# Nanobody substitutions against an actinomycete FMN-binding protein

The target is a pyridoxamine 5'-phosphate oxidase-related, FMN-binding protein from Actinomycetes.

Target sequence: MTTTRDEPHGKLPADHIAFLSGRRLGHLVTLRPNGWPHISNVLYHVDADQPIIRISVTDDRVKVRNLRQDPRAVLHVDGPDGWTWLAAEGIAELSPVAAQPDDPTVDELAEIYRSIRGEDHPDWSEFRTAMVAEKRLVLRIHIRRTYGLLRR

Starting nanobody, numbered sequentially along the chain: QVQLQESGGGLVQAGESLRLSCAASGGINSRFTMGWFRQAPGKEREFVASISEFLGLSYAMDFVKGRFTISRDNSKNTLYLQMNSLKPEDTAVYYCAAAKYYDVIGDADEFDYWGQGTQVTVSS

All structures here are computed models, and the binding effects are predicted from them rather than measured.

## Variant 1: E53M/D103R

With E53M in CDR2 and D103R in CDR3, the modelled interaction gets weaker. In the template, the best design so far, E53 has no stable target contact, while D103 forms salt bridges with the target's R61 and R136. The variant has no reliable binding pose. An arginine at 103 would face residues of its own charge, making repulsion a likely cause, although the methionine may also contribute.

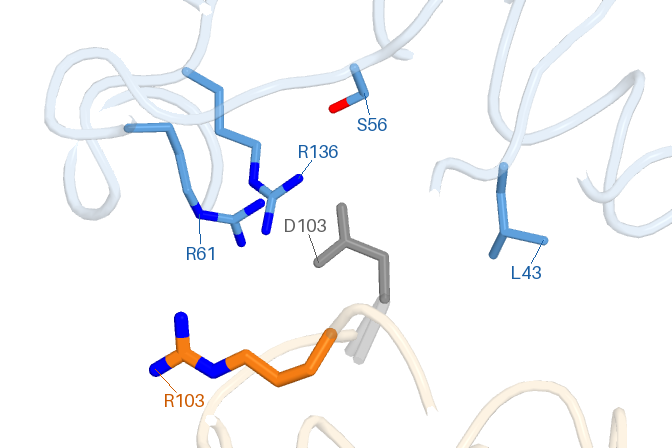
D103R overlaid on the template's pose near target L43, S56, R61 and R136, with the old side chain gray, the new one orange and target residues blue. These views use one predicted model apiece and draw its polar contacts as dashes; the discussion ignores those that don't recur across predictions.

## Variant 2: R31H/E110S

R31H in CDR1 and E110S in CDR3 leave the modelled interaction about as strong as before. R31 had a salt bridge with the target's E126, whereas the shorter, mostly neutral histidine only grazes target H121, F127, A130, M131 and E134. Serine at 110 gives up a marginal contact with target R61. The binder's F54 also loses its backbone hydrogen bond to target Y113 and its packing against H121 and F127. The contacts do not explain why these losses cost so little. With no clear gain, the template stays.

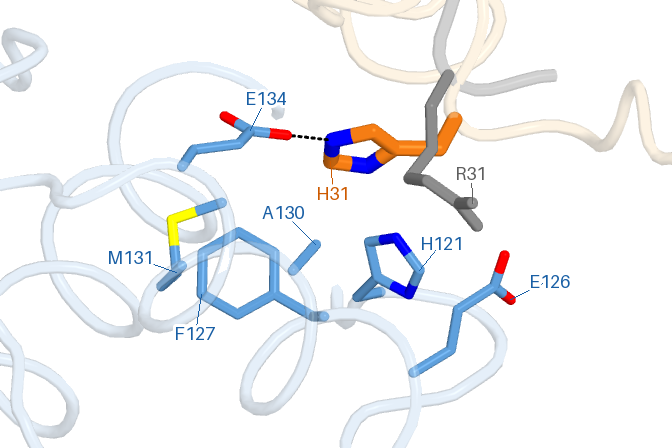
R31H with target H121, E126, F127, A130, M131 and E134.

## Variant 3: E53F/Y102R

The combination of E53F in CDR2 and Y102R in CDR3 is predicted to be harmful. The template's Y102 lies against the target's M131 and R136, neighbors that suit an aromatic ring: methionine offers a pliable nonpolar surface, and arginine a flat cationic group. Y102R removes that ring and brings positive charge toward R136. This may be why the model cannot place the variant confidently, though the bulky phenylalanine at 53 is another suspect.

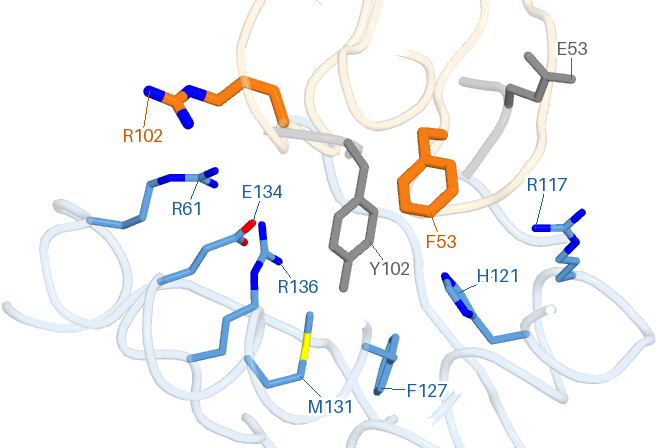
Y102R/E53F overlaid on the template's pose, with target R61, R117, H121, F127, M131, E134 and R136.

## Variant 4: Y102R/I105P

Pairing Y102R with I105P, both in CDR3, weakens the modelled interaction. Besides losing the tyrosine again, the binder gives up an isoleucine that rests on target L25, N41, V42 and L43, a largely hydrophobic patch. Proline has less reach and restricts the loop's backbone. No dependable pose emerges, and either substitution could be responsible.

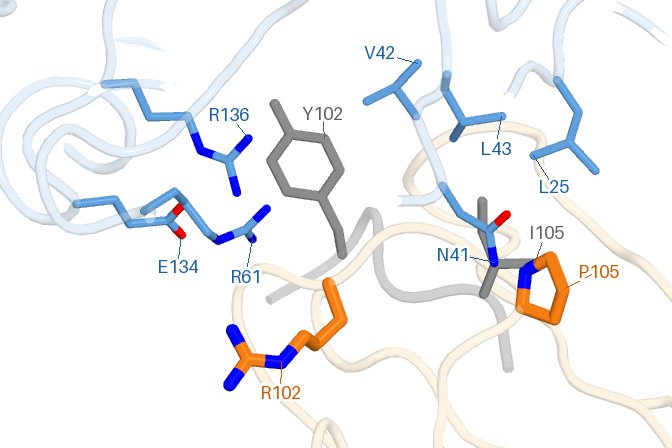
Y102R/I105P overlaid on the template's pose, with target L25, N41, V42, L43, R61, E134 and R136.

## Variant 5: Y102P/A108E

Y102P and A108E, also in CDR3, are together predicted to be harmful. A108 has no persistent target contact, so the obvious loss is the ring that covered target M131 and R136. The variant's placement is uncertain. Since proline is uncharged, repulsion cannot account for every result at 102; loss of aromatic packing fits both replacements, though neither is tested alone.

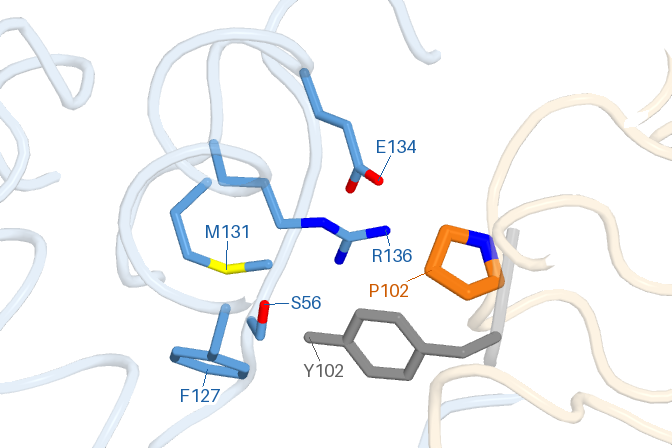
Y102P with target S56, F127, M131, E134 and R136.

## Variant 6: F54I/L55F

The modelled interaction gets weaker when CDR2 takes F54I/L55F. In the template, F54 packs against target H121 and F127 and makes a backbone hydrogen bond to Y113, the same tyrosine that the binder's L55 leans on. Both positions stay hydrophobic, yet no convincing pose remains. Shape probably matters here: a branched isoleucine cannot reproduce a flat aromatic face, and phenylalanine may be too large for the leucine's place.

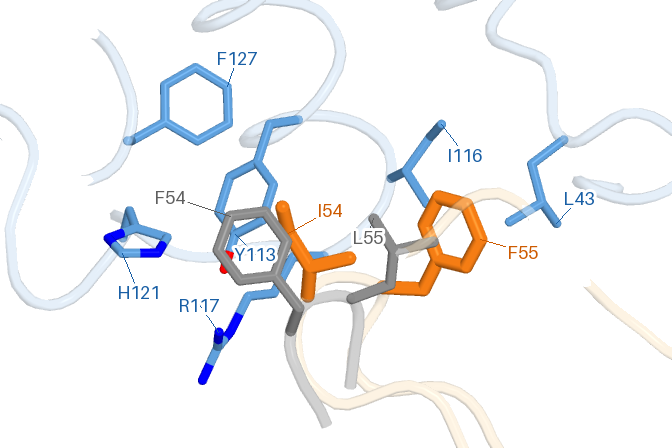
F54I/L55F overlaid on the template's pose, with target L43, Y113, I116, R117, H121 and F127.

## Variant 7: R31S/E53R

R31S in CDR1 with E53R in CDR2 gives a weaker modelled interaction. Serine cannot keep the salt bridge to target E126, but variant 2 lost that bridge with little net effect. This casts some suspicion on the charge reversal at 53, even though E53 makes no steady contact in the template. The new pose is too uncertain to settle the matter.

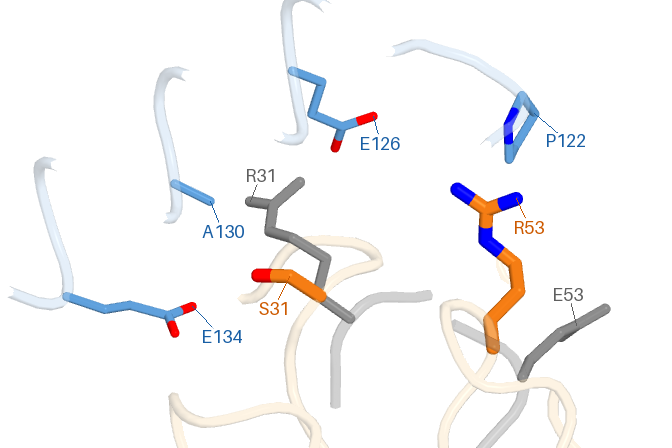
E53R/R31S with target P122, E126, A130 and E134.

## Variant 8: E53S/Y59S

Introducing E53S/Y59S into CDR2 is predicted to be harmful. Y59 had covered the target's L43, a hydrophobic contact that a small polar serine is poorly suited to replace, and the variant finds no well-defined pose. Methionine, phenylalanine, arginine and serine at 53 have now all appeared in designs predicted to be weaker. The glutamate may therefore matter more than its contacts suggest, but each replacement came with another plausible cause.

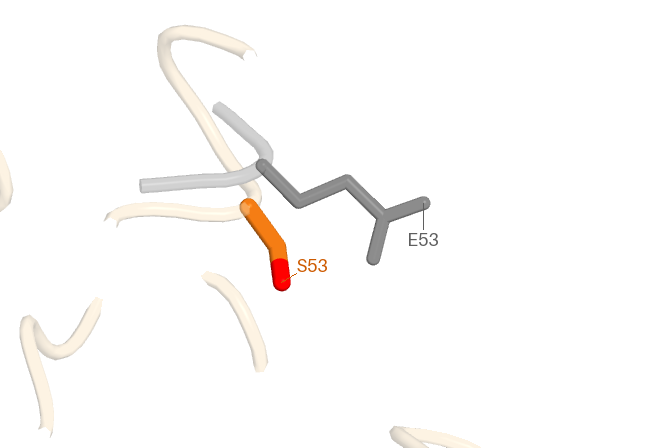
E53S, with no target residue close enough to be drawn.

## Variant 9: Y59N/D103E

For Y59N in CDR2 and D103E in CDR3, the modelled interaction is weaker. Asparagine removes the aromatic surface that met target L43. Glutamate preserves the charge that paired with target R61 and R136, but its extra methylene may misplace the carboxylate. The model offers no trustworthy pose, so keeping the acid is evidently not enough when Y59 changes too.

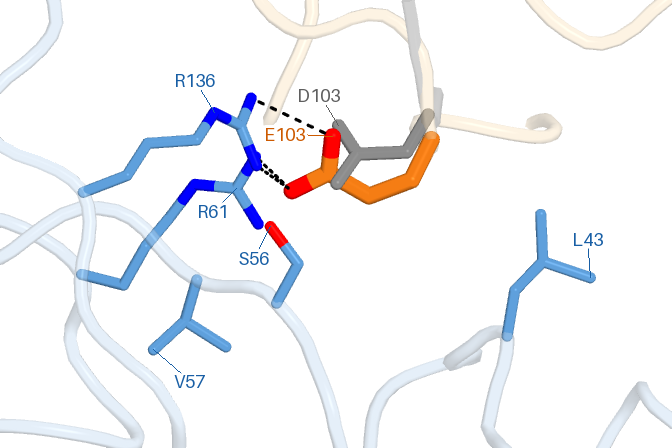
D103E with target L43, S56, V57, R61 and R136.

## Variant 10: F54W/F111Y

With F54W in CDR2 and F111Y in CDR3, the modelled interaction gets much stronger. W54 keeps the phenylalanine's packing on target H121 and F127 and extends it to E126 and A130. Backbone hydrogen bonding now involves target R117 as well as Y113. Elsewhere, the binder's Y102 gains contact with target Y113, while D103 loses its salt bridge to R61 and keeps the one to R136.

The broad indole seems to fill this mostly helical site better than a phenyl ring, consistent with the result for the smaller isoleucine in variant 6. Position 111 has no stable target contact before or after, so tryptophan is the likelier source of the gain, although the substitutions are not separated. Both are carried forward in the new template.

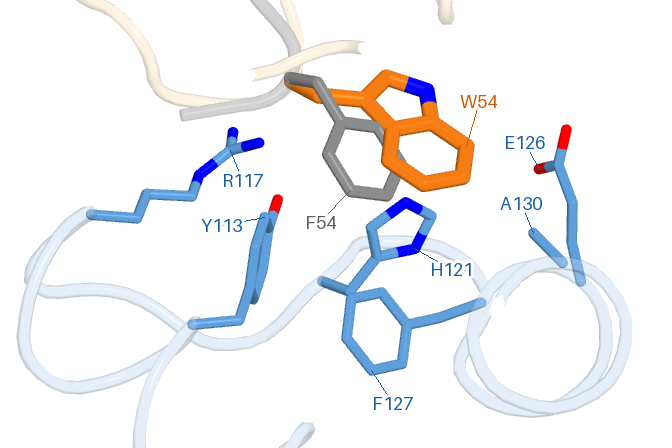
F54W with target Y113, R117, H121, E126, F127 and A130.

## Variant 11: L55E/Y101N

L55E in CDR2 and Y101N in CDR3 are predicted to be very harmful to the new template. L55 had packed against target Y113, and Y101 against target T58 and E134. The variant puts a charge at a nonpolar contact and shrinks a broad ring to a small amide. Either could explain why it lacks a credible pose despite retaining W54.

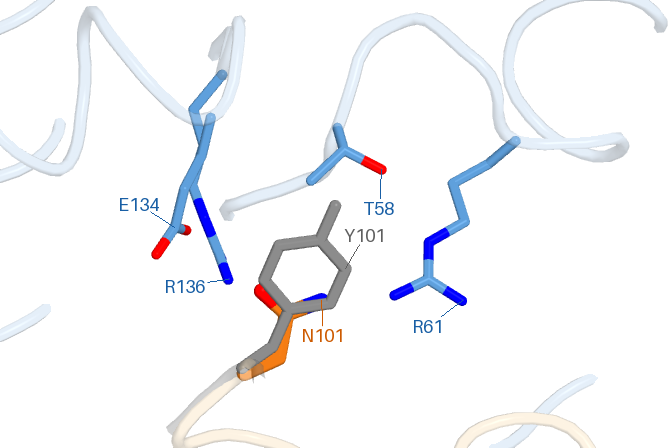
Y101N overlaid on the template's pose, with target T58, R61, E134 and R136.

## Variant 12: L55I/D103Q

Combining L55I in CDR2 with D103Q in CDR3 makes the modelled interaction much weaker. Isoleucine stays hydrophobic but branches closer to the backbone, which could disturb the fit against target Y113. Glutamine can form hydrogen bonds but lacks the charge for a salt bridge with target R136. The binder's position becomes uncertain, and the lost charge is a plausible, unproven reason.

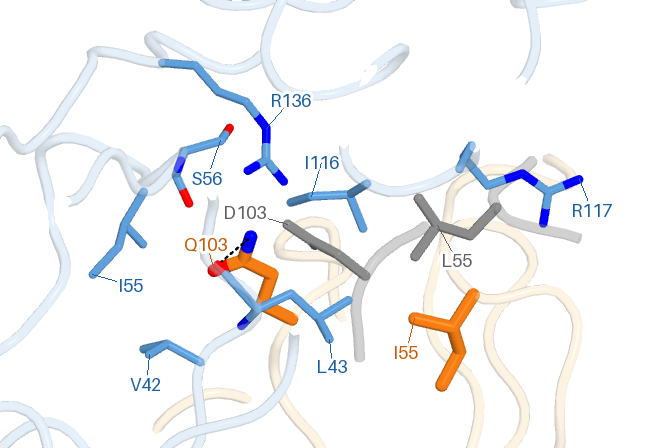
Binder substitutions D103Q/L55I with the target's V42, L43, I55, S56, I116, R117 and R136.

## Variant 13: Y101Q/D103K

The CDR3 pair Y101Q/D103K is predicted to be strongly harmful. Glutamine removes the ring lying on target T58 and E134, while lysine puts a positive charge where aspartate paired with target R136. No reliable pose survives. As in variant 1, a basic side chain seems badly matched to this arginine-bearing surface, though the lost tyrosine may add to the effect.

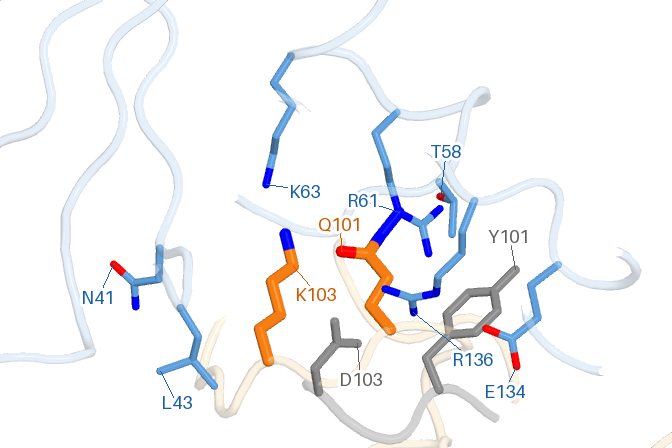
Y101Q/D103K with target N41, L43, T58, R61, K63, E134 and R136.

## Variant 14: Y101F/D103I

Y101F/D103I in CDR3 weakens the modelled interaction greatly. Phenylalanine keeps the ring that met target T58 and E134, dropping only the hydroxyl, whereas isoleucine leaves target R136 without its acidic partner. The model again cannot settle on a pose. The more drastic change at 103 is the likelier cause, and the results there are all consistent with a need for a short acid. A role for the tyrosine hydroxyl remains possible.

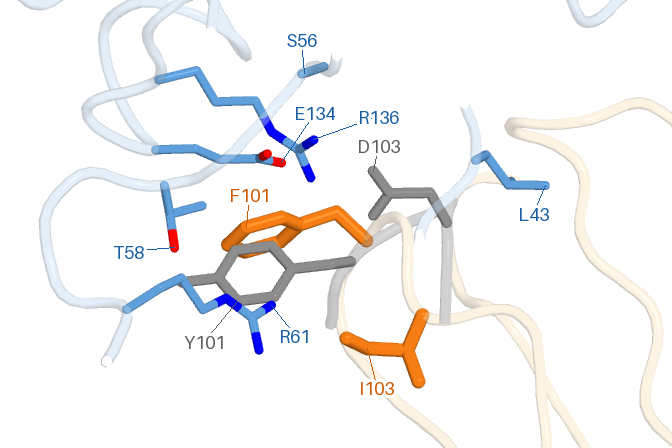
Y101F/D103I overlaid on the template's pose, with target L43, S56, T58, R61, E134 and R136.

## Variant 15: N29T/S58T

N29T in CDR1 and S58T in CDR2 are together predicted to be helpful. Neither binder position touches the target consistently, before or after, so direct contacts do not explain the gain. Threonine's branched side chain might favor loop conformations that suit the site, but that is conjecture. Both substitutions join the template.

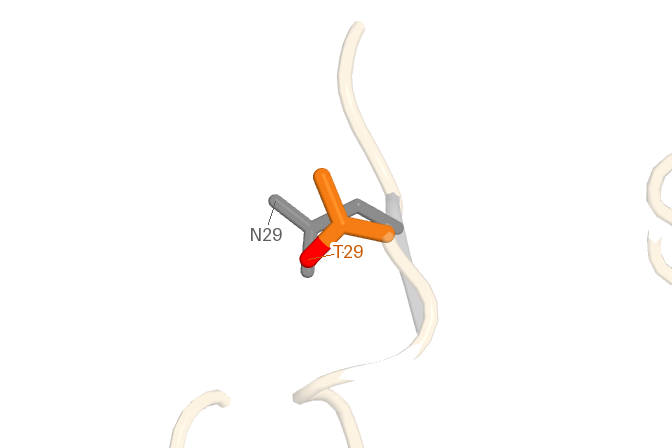
N29T, with no target residue close enough to be drawn.

## The resulting design

The best design is variant 15, carrying N29T/F54W/S58T/F111Y. Its interface is modelled with confidence, and its predicted interaction is much stronger than that of the starting nanobody.

Final sequence: QVQLQESGGGLVQAGESLRLSCAASGGITSRFTMGWFRQAPGKEREFVASISEWLGLTYAMDFVKGRFTISRDNSKNTLYLQMNSLKPEDTAVYYCAAAKYYDVIGDADEYDYWGQGTQVTVSS

Several unchanged residues have different contacts from those at the start. The binder's R31 now pairs with target E134 in place of E126, E110 forms a salt bridge with target R61, and E53 makes a backbone hydrogen bond to target R117. Y59 rests on target L25 instead of L43, while I105 keeps its packing on L43.

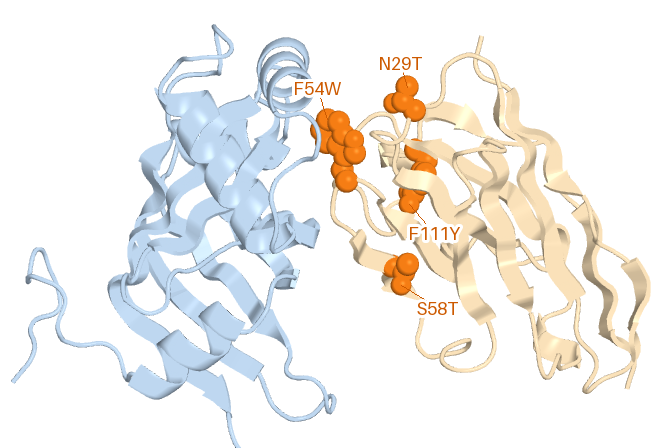
The final complex, with the target pale blue, the binder pale orange and the side chains that differ from the start as orange spheres.

## What the predictions favor for this target

In CDR2, the predictions favor a large aromatic at 54, with tryptophan spanning target H121, E126, F127 and A130, and a leucine at 55 against target Y113 and I116. In CDR3, they favor aspartate at 103 opposite target R136, preceded by tyrosines: Y101 on target T58 and E134, and Y102 on target Y113, F127, M131 and R136. The binder's Y59 and I105 supply hydrophobic cover for target L25 and L43, and L57 lies against target R24, though it was never varied.

The charges at binder positions 31 and 110 look more negotiable. E53 is worth retaining, as are T29, T58 and Y111, whose individual contributions are unresolved. The changes to avoid are positive charge at 102 or 103, loss of the short acid at 103, proline in the contacting stretch of CDR3, and small or polar replacements for the packing residues. Because every variant changes a pair of residues, these preferences are inferred from the overall pattern of predictions.